Client: Which surface does the nanobody cover on this hydrolase-like protein from Orpheovirus IHUMI-LCC2?
The target sequence is MADRRLITDETDLHDINIVVVVKDVNKLEEDGFTIDRKIAGSIVCQPPKGYTRKHLVQDDNIIRYQTPTYINKN
The starting nanobody is QVQLQESGGGLVQAGGSLRLSCAASGYSVSTYINGWYRQAPGKEREFVAAIYPNGLLNYADSVKGRFTISRDNAKNTVYLQMNSLKPEDTAVYYCAAFDLSYGLKEYWGQGTQVTVSS

Folding the sequences together gives this model.
Amino acid sequence: MADRRLITDETDLHDINIVVVVKDVNKLEEDGFTIDRKIAGSIVCQPPKGYTRKHLVQDDNIIRYQTPTYINKN
Amino acid sequence: QVQLQESGGGLVQAGGSLRLSCAASGYSVSTYINGWYRQAPGKEREFVAAIYPNGLLNYADSVKGRFTISRDNAKNTVYLQMNSLKPEDTAVYYCAAFDLSYGLKEYWGQGTQVTVSS
């Protein structure tokens, strides 16, 4: 079993897939998110470097979000 | 092993109702994003409805007000109540589950056919 690292409010989400519902998809790209695909009517994307869960809470463009609880180190 | 099994599909007249069930095993339906997709012949699979772990709901515009997603944690089952059915709703309906705990894993059922006649 691969080792897991807990994601906290301070964890840099760069290169980690998150799921978001947004007001404006174009703003995600402008803000440096990498859009992967859609699931469940939501967008799977990777935030830019330095983006954390604290930023998600304060981001006016983000209506709803789900981040992983853990990431695999392998 | 995560497994999803849809049931409840069939032939129904336009304006009618059907309730689809998705029996899940290998995970708790309260912990993953659970959803329904559909695919008509010659078309791409499209999103229908989802329920998030926190209970928030998401619907495709084409089904809002007509379809309702729900779950029963005790039975570990996800439902899609489909009302006011239209011929355009004819498709194979798939149950899906999405696990973010493993860097976003997808699980899919085998599908159940819904046919709406005019």

Consultant: It covers several strands and their adjoining loops, a mix of polar and hydrophobic surface. Every structure and binding effect here is computed rather than measured. Numbering is sequential along each chain, without an antibody scheme, and mutations are always in the binder.

Client: The starting design is our incumbent. Does p.Leu56Asn/p.Phe98Trp compromise binding?

Consultant: No, it's a predicted improvement and becomes the incumbent. The start has no reliable pose. Now Asn56 in CDR2 rests against target Arg64, and Trp98 in CDR3 against target Ile39 and Ala40. The larger ring plausibly suits that hydrophobic patch, but either mutation could be responsible.

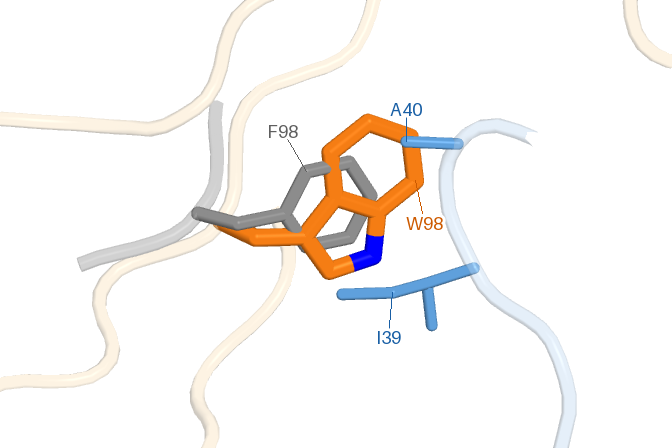
p.Phe98Trp by target Ile39 and Ala40, with the old side chain gray, the new one orange and target residues blue. Only one of the repeated predictions is pictured each time, with dashes for its possible hydrogen bonds; the text follows the consensus of the predictions, so the two can differ.

Client: Should p.Ser101Tyr/p.Glu106Leu be considered a gain-of-binding variant?

Consultant: No, it loses much of its predicted binding, and the pose becomes uncertain. In the incumbent's CDR3, Ser101 grazes target Pro68 and Tyr70, while Glu106 forms a salt bridge with target Arg37. Leucine cannot pair with that charge, and tyrosine may be too bulky.

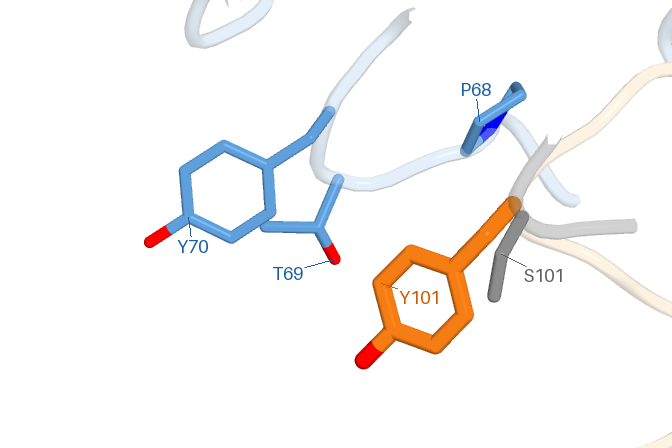
p.Ser101Tyr with target Pro68, Thr69 and Tyr70.

Client: Is binding gained or reduced with p.Tyr102Val?

Consultant: Reduced, in the prediction. Tyr102 in CDR3 hydrogen-bonds to target Arg4 and leans on target Asn72. Valine loses the bond and only brushes Asn72, so in this setting it seems too short.

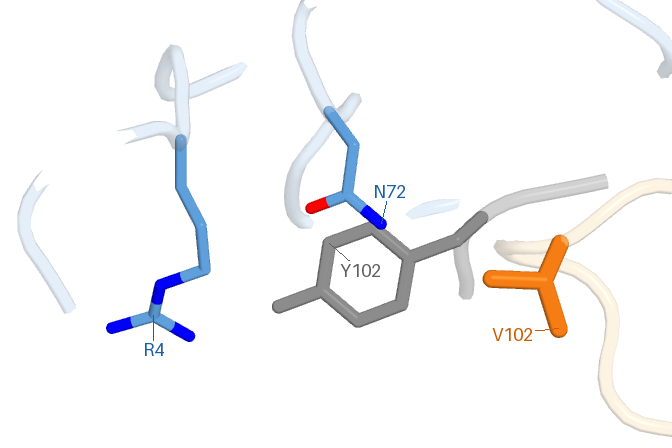
p.Tyr102Val with target Arg4 and Asn72.

Client: Does p.Tyr52Trp/p.Asn54Phe compromise binding?

Consultant: No, it roughly matches the incumbent's predicted binding, so the incumbent stays. In CDR2, Tyr52 contacts target Val19 and Gln66 and hydrogen-bonds to target Ser42. Tryptophan gives up that bond but adds target Arg64 and Tyr65. Phe54 loses asparagine's faint contacts with Tyr65 and Gln66. Binder Asn58 also loses its bond to Ser42, while binder Ser101 gains backbone bonds to target Thr69 and Tyr70. The changes may cancel.

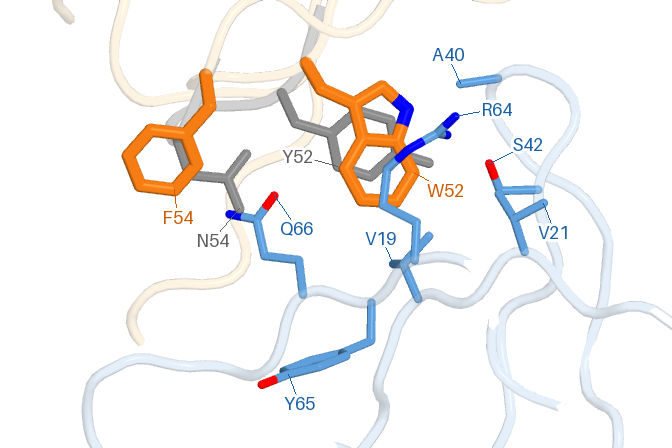
p.Tyr52Trp/p.Asn54Phe with target Val19, Ser42, Arg64, Tyr65 and Gln66.

Client: Should p.Tyr52Gln be considered a gain-of-binding variant?

Consultant: No, it is predicted to lose binding, and no dependable pose emerges. Glutamine presumably gives up the ring's packing against target Val19 and Gln66 with nothing strong in exchange.

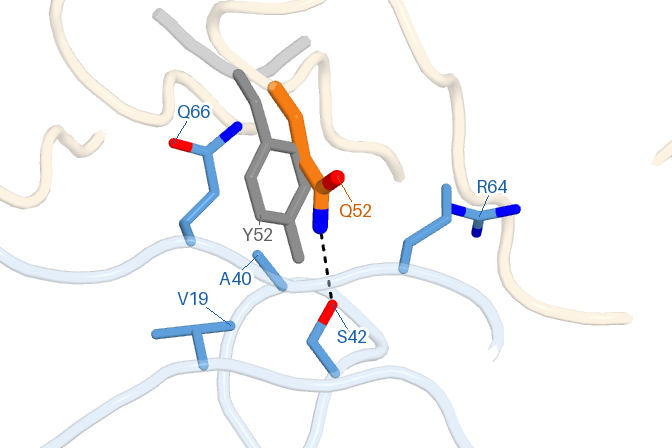
p.Tyr52Gln with target Val19, Ser42, Arg64 and Gln66.

Client: Is binding gained or reduced with p.Leu57Arg/p.Glu106Leu?

Consultant: Sharply reduced in the model, which cannot settle on a pose. Leu57 in CDR2 just reaches target Arg64, so arginine there could be repelled. The salt bridge to target Arg37 also goes again. That makes p.Glu106Leu a suspect, though these pairs don't isolate it.

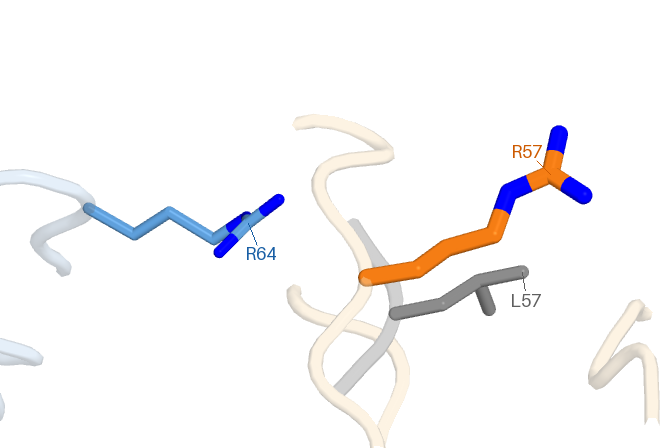
p.Leu57Arg beside target Arg64.

Client: Does p.Tyr52Glu compromise binding?

Consultant: No, predicted binding improves, and this becomes the incumbent. Glu52 trades tyrosine's contacts for a salt bridge with target Arg64. Binder Asn58 gains a hydrogen bond to Arg64 and loses one to the backbone of target Gly41, while binder Ser101 gains backbone bonds to target Thr69 and Tyr70. Since the similarly shaped glutamine fares worse, charge is the likely advantage.

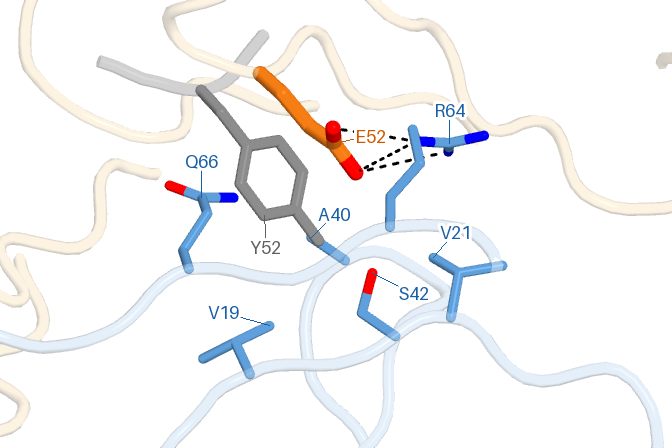
p.Tyr52Glu with target Val19, Ser42, Arg64 and Gln66.

Client: Should p.Asn56Asp/p.Trp98Ile be considered a gain-of-binding variant?

Consultant: No, the predicted loss is large, with no trustworthy pose. Aspartate adds a second acid near target Arg64, where binder Glu52 already pairs, and isoleucine offers target Ile39 and Ala40 less surface than tryptophan. Either could be costly.

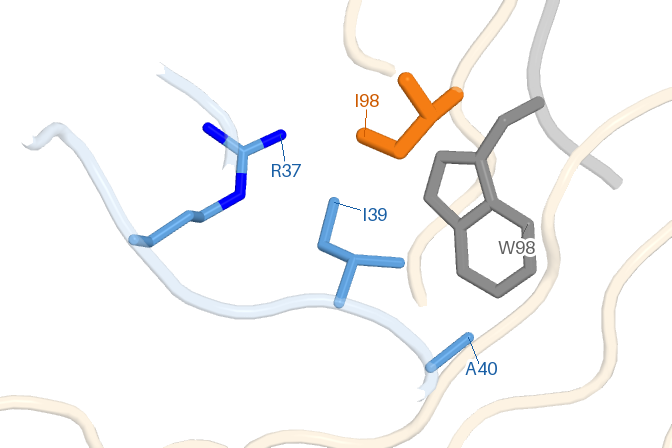
p.Trp98Ile with target Arg37, Ile39 and Ala40.

Client: Is binding gained or reduced with p.Asn58Tyr?

Consultant: Greatly reduced, by prediction, and the placement becomes unreliable. Asn58 in CDR2 hydrogen-bonds to target Ser42, Arg64 and the backbone of Ala40. A bulky ring probably cannot reproduce the small amide's network.

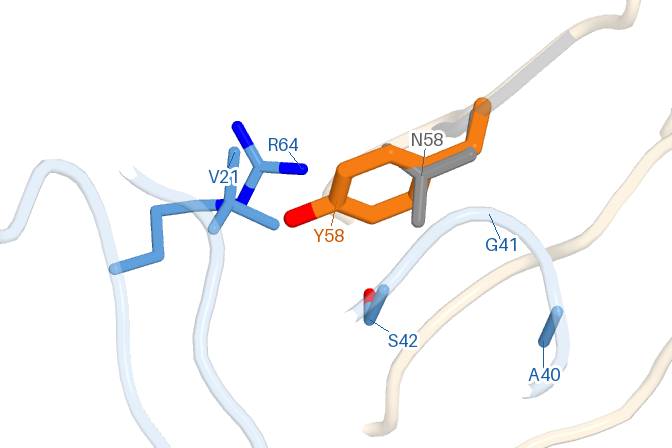
p.Asn58Tyr laid onto the earlier design's pose, with target Ala40, Gly41, Ser42 and Arg64.

Client: Does p.Asn58Gln/p.Leu104Trp compromise binding?

Consultant: Yes, severely in the model, leaving no credible pose. Glutamine keeps the amide, but its extra carbon may misplace the hydrogen bonds. Leu104 in CDR3 nestles against target Ile39 and Val44, where tryptophan may not fit. The two effects can't be separated.

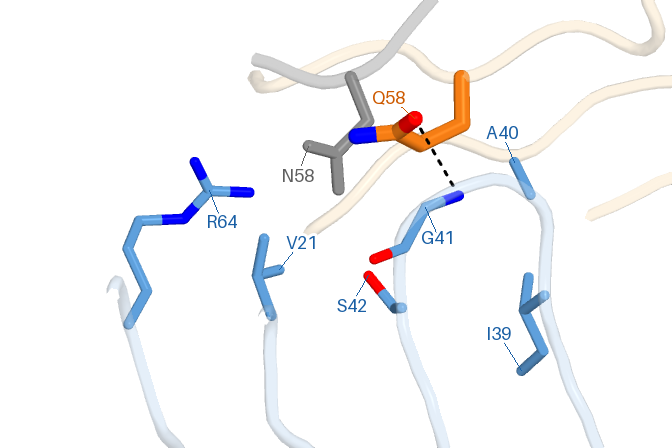
p.Asn58Gln with target Ala40, Gly41, Ser42 and Arg64.

Client: Should p.Ser101Thr be considered a gain-of-binding variant?

Consultant: Yes, it gains predicted binding and takes over as incumbent. Thr101 keeps serine's backbone hydrogen bonds to target Thr69 and Tyr70 and adds packing against Tyr70. The extra methyl likely supplies that contact, and threonine's branching also favors an extended backbone.

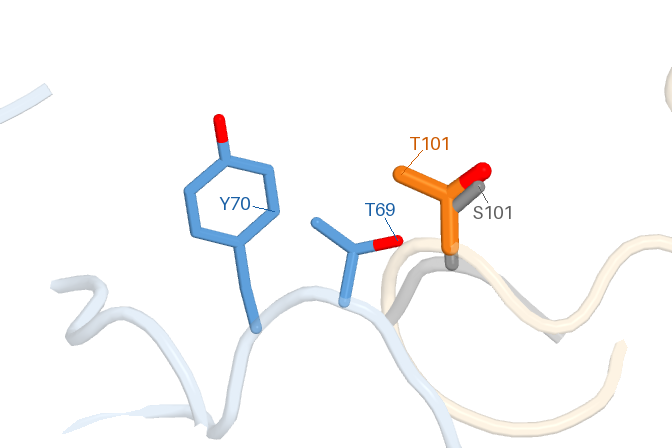
p.Ser101Thr with target Thr69 and Tyr70.

Client: Is binding gained or reduced with p.Asn56Leu/p.Thr101Ser?

Consultant: Heavily reduced, the model says. Leu56 still lies against target Arg64, but Ser101 loses the packing with target Tyr70 and the bond to target Thr69. Binder Asn58 lets go of target Ser42, and binder Leu100 of target Pro68. The drop exceeds threonine's earlier gain, hinting that leucine also suits this polar area less than asparagine.

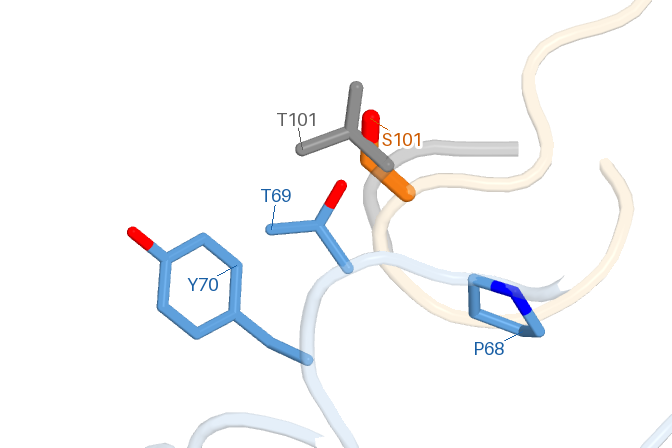
p.Thr101Ser with target Pro68, Thr69 and Tyr70.

Client: Does p.Leu100Met compromise binding?

Consultant: No, it about matches the incumbent in prediction and isn't adopted. Leu100 in CDR3 sits against target Val19, Gln66, Thr67 and Pro68. Methionine keeps these and reaches target Ile18, and binder Tyr102 regains its bond to target Arg4. Why that brings no benefit is unclear.

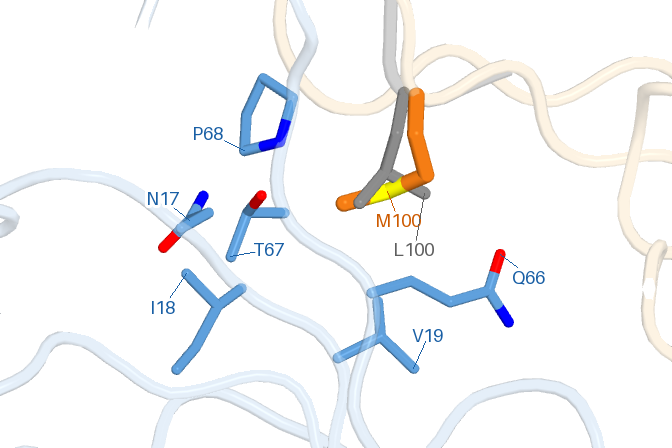
p.Leu100Met with target Ile18, Val19, Gln66, Thr67 and Pro68.

Client: Should p.Leu104Phe be considered a gain-of-binding variant?

Consultant: No, predicted binding falls steeply. Phe104 keeps target Ile39 and Val44 and adds target Asn17, while binder Tyr37 and Tyr102 gain bonds to the target's Lys38 backbone and Arg4, respectively. But binder Asn58 loses target Ser42, and binder Thr101 its packing with target Tyr70. The ring may nudge the binder out of its preferred fit.

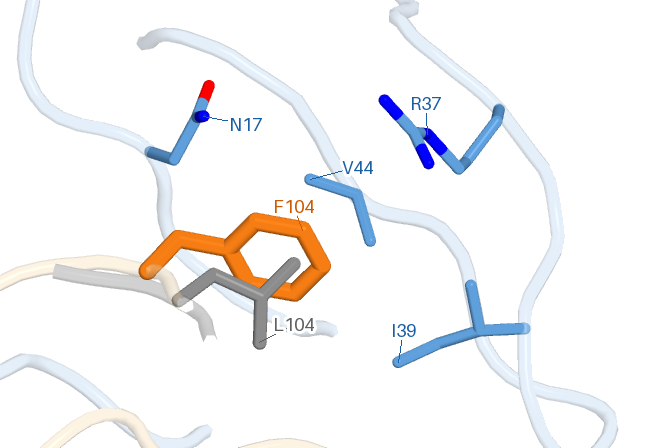
p.Leu104Phe with target Asn17, Arg37, Ile39 and Val44.

Client: Is binding gained or reduced with p.Leu100Met/p.Tyr102Val?

Consultant: Gained, in the prediction, so both enter the incumbent. Met100 keeps leucine's contacts and adds a backbone bond to target Thr69. Val102 keeps the contacts tyrosine now has with target Arg4 and Tyr70 and adds target Ile71. Binder Gly103 gains a backbone bond to Tyr70. Alone, methionine is neutral, and valine is unfavorable in an earlier incumbent. Context evidently matters, perhaps because valine suits a CDR3 now paired with the target like a strand.

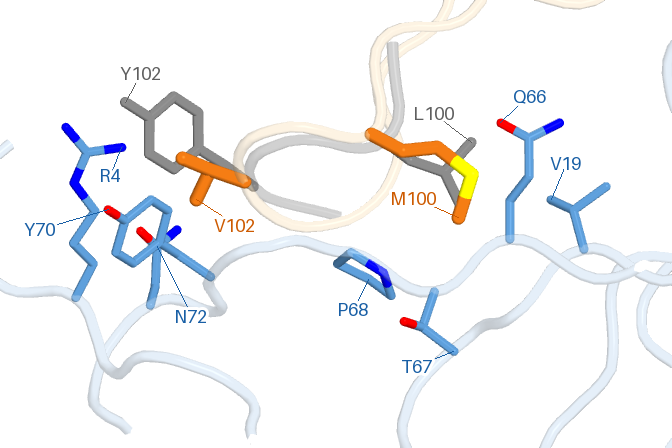
p.Leu100Met/p.Tyr102Val with target Arg4, Val19, Gln66, Thr67, Pro68 and Tyr70.

Client: Does p.Trp98Glu compromise binding?

Consultant: Yes, the predicted damage is large, and the pose is no longer convincing. A charged group replaces the broad ring covering target Ile39 and Ala40, which likely want hydrophobic cover even with target Arg37 nearby.

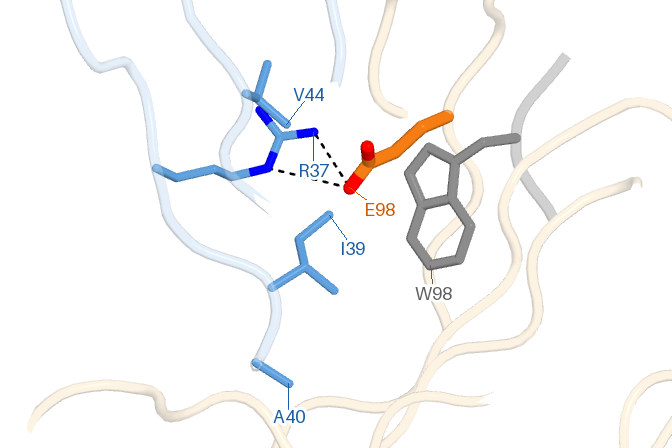
p.Trp98Glu with target Arg37, Ile39, Ala40 and Val44.

Client: Should p.Met100Trp be considered a gain-of-binding variant?

Consultant: No, it shows a major computed loss and cannot be placed reliably. Leucine and methionine both fit between target Val19 and the Gln66 to Pro68 stretch, so the rigid double ring is probably too big.

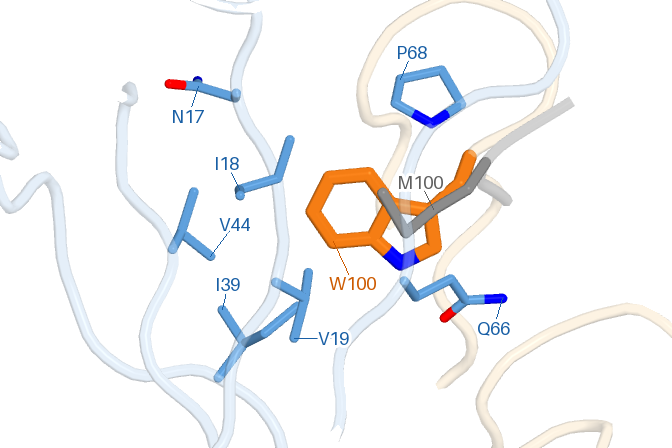
p.Met100Trp with target Ile18, Val19, Gln66 and Pro68.

Client: Is binding gained or reduced with p.Glu52Asn?

Consultant: Reduced, according to the model. The salt bridge with target Arg64 disappears, Asn52 finds no lasting partner, and binder Ile33 in CDR1 leaves target Gln66. Like glutamine, asparagine offers neither a charge nor a ring, which may explain both results.

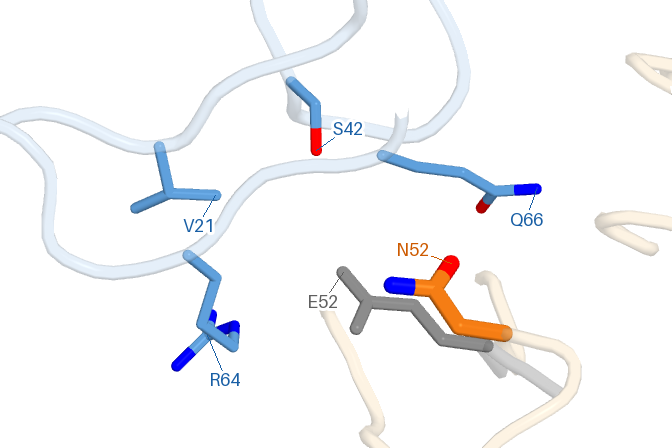
p.Glu52Asn with target Val21, Ser42, Arg64 and Gln66.

Client: Does p.Gly103Ala compromise binding?

Consultant: Yes, drastically in the prediction, with no secure pose. Gly103 in CDR3 bonds backbone to backbone with target Tyr70. Even a methyl may crowd that spot or disfavor a backbone shape that glycine adopts easily.

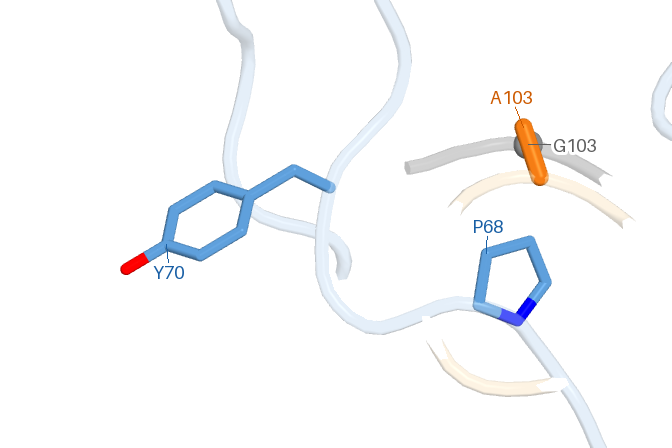
p.Gly103Ala with target Pro68 and Tyr70.

Client: Which design comes out best overall?

Consultant: The incumbent carrying p.Tyr52Glu/p.Leu56Asn/p.Phe98Trp/p.Leu100Met/p.Ser101Thr/p.Tyr102Val. Its predicted binding is far better than the start's and its modelled interface is confident, though real binding is unknown.
Its sequence is QVQLQESGGGLVQAGGSLRLSCAASGYSVSTYINGWYRQAPGKEREFVAAIEPNGNLNYADSVKGRFTISRDNAKNTVYLQMNSLKPEDTAVYYCAAWDMTVGLKEYWGQGTQVTVSS

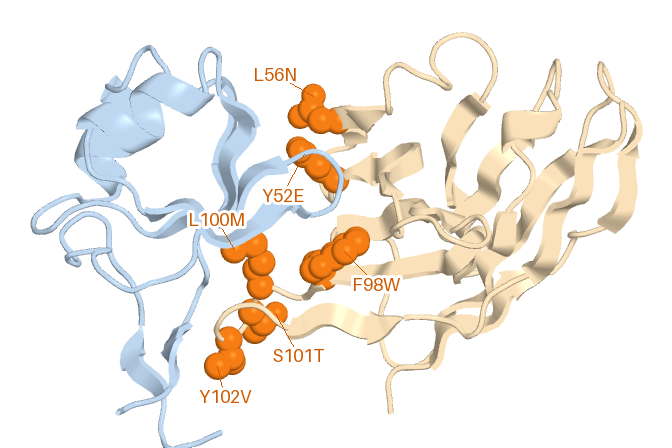
The whole final complex, with the target pale blue, the binder pale orange and side chains that differ from the start as orange spheres.

Client: What does this target want from a binder?

Consultant: The predictions favor a CDR3 whose backbone, at positions 100, 101 and 103, pairs with target Thr69 and Tyr70. That stretch does best with flexible, hydrophobic Met100, branched Thr101 and Val102 in combination, followed by glycine at 103.

They also favor hydrophobic cover for target Ile39, Ala40 and Val44, from a broad Trp98 and a compact Leu104, with framework Phe47 against target Ala40 and Gly41. The target's Arg64 and Arg37 are met by acids, binder Glu52 and Glu106, although the evidence for Glu106 comes only from paired mutations. Near Arg64, small amides suit binder positions 56 and 58, with Asn58 also bonding to target Ala40 and Ser42.

In the binder, the predictions argue against bulky rings at 58, 100 and 104, an acid at 98, neutral amides at 52, and even alanine at 103.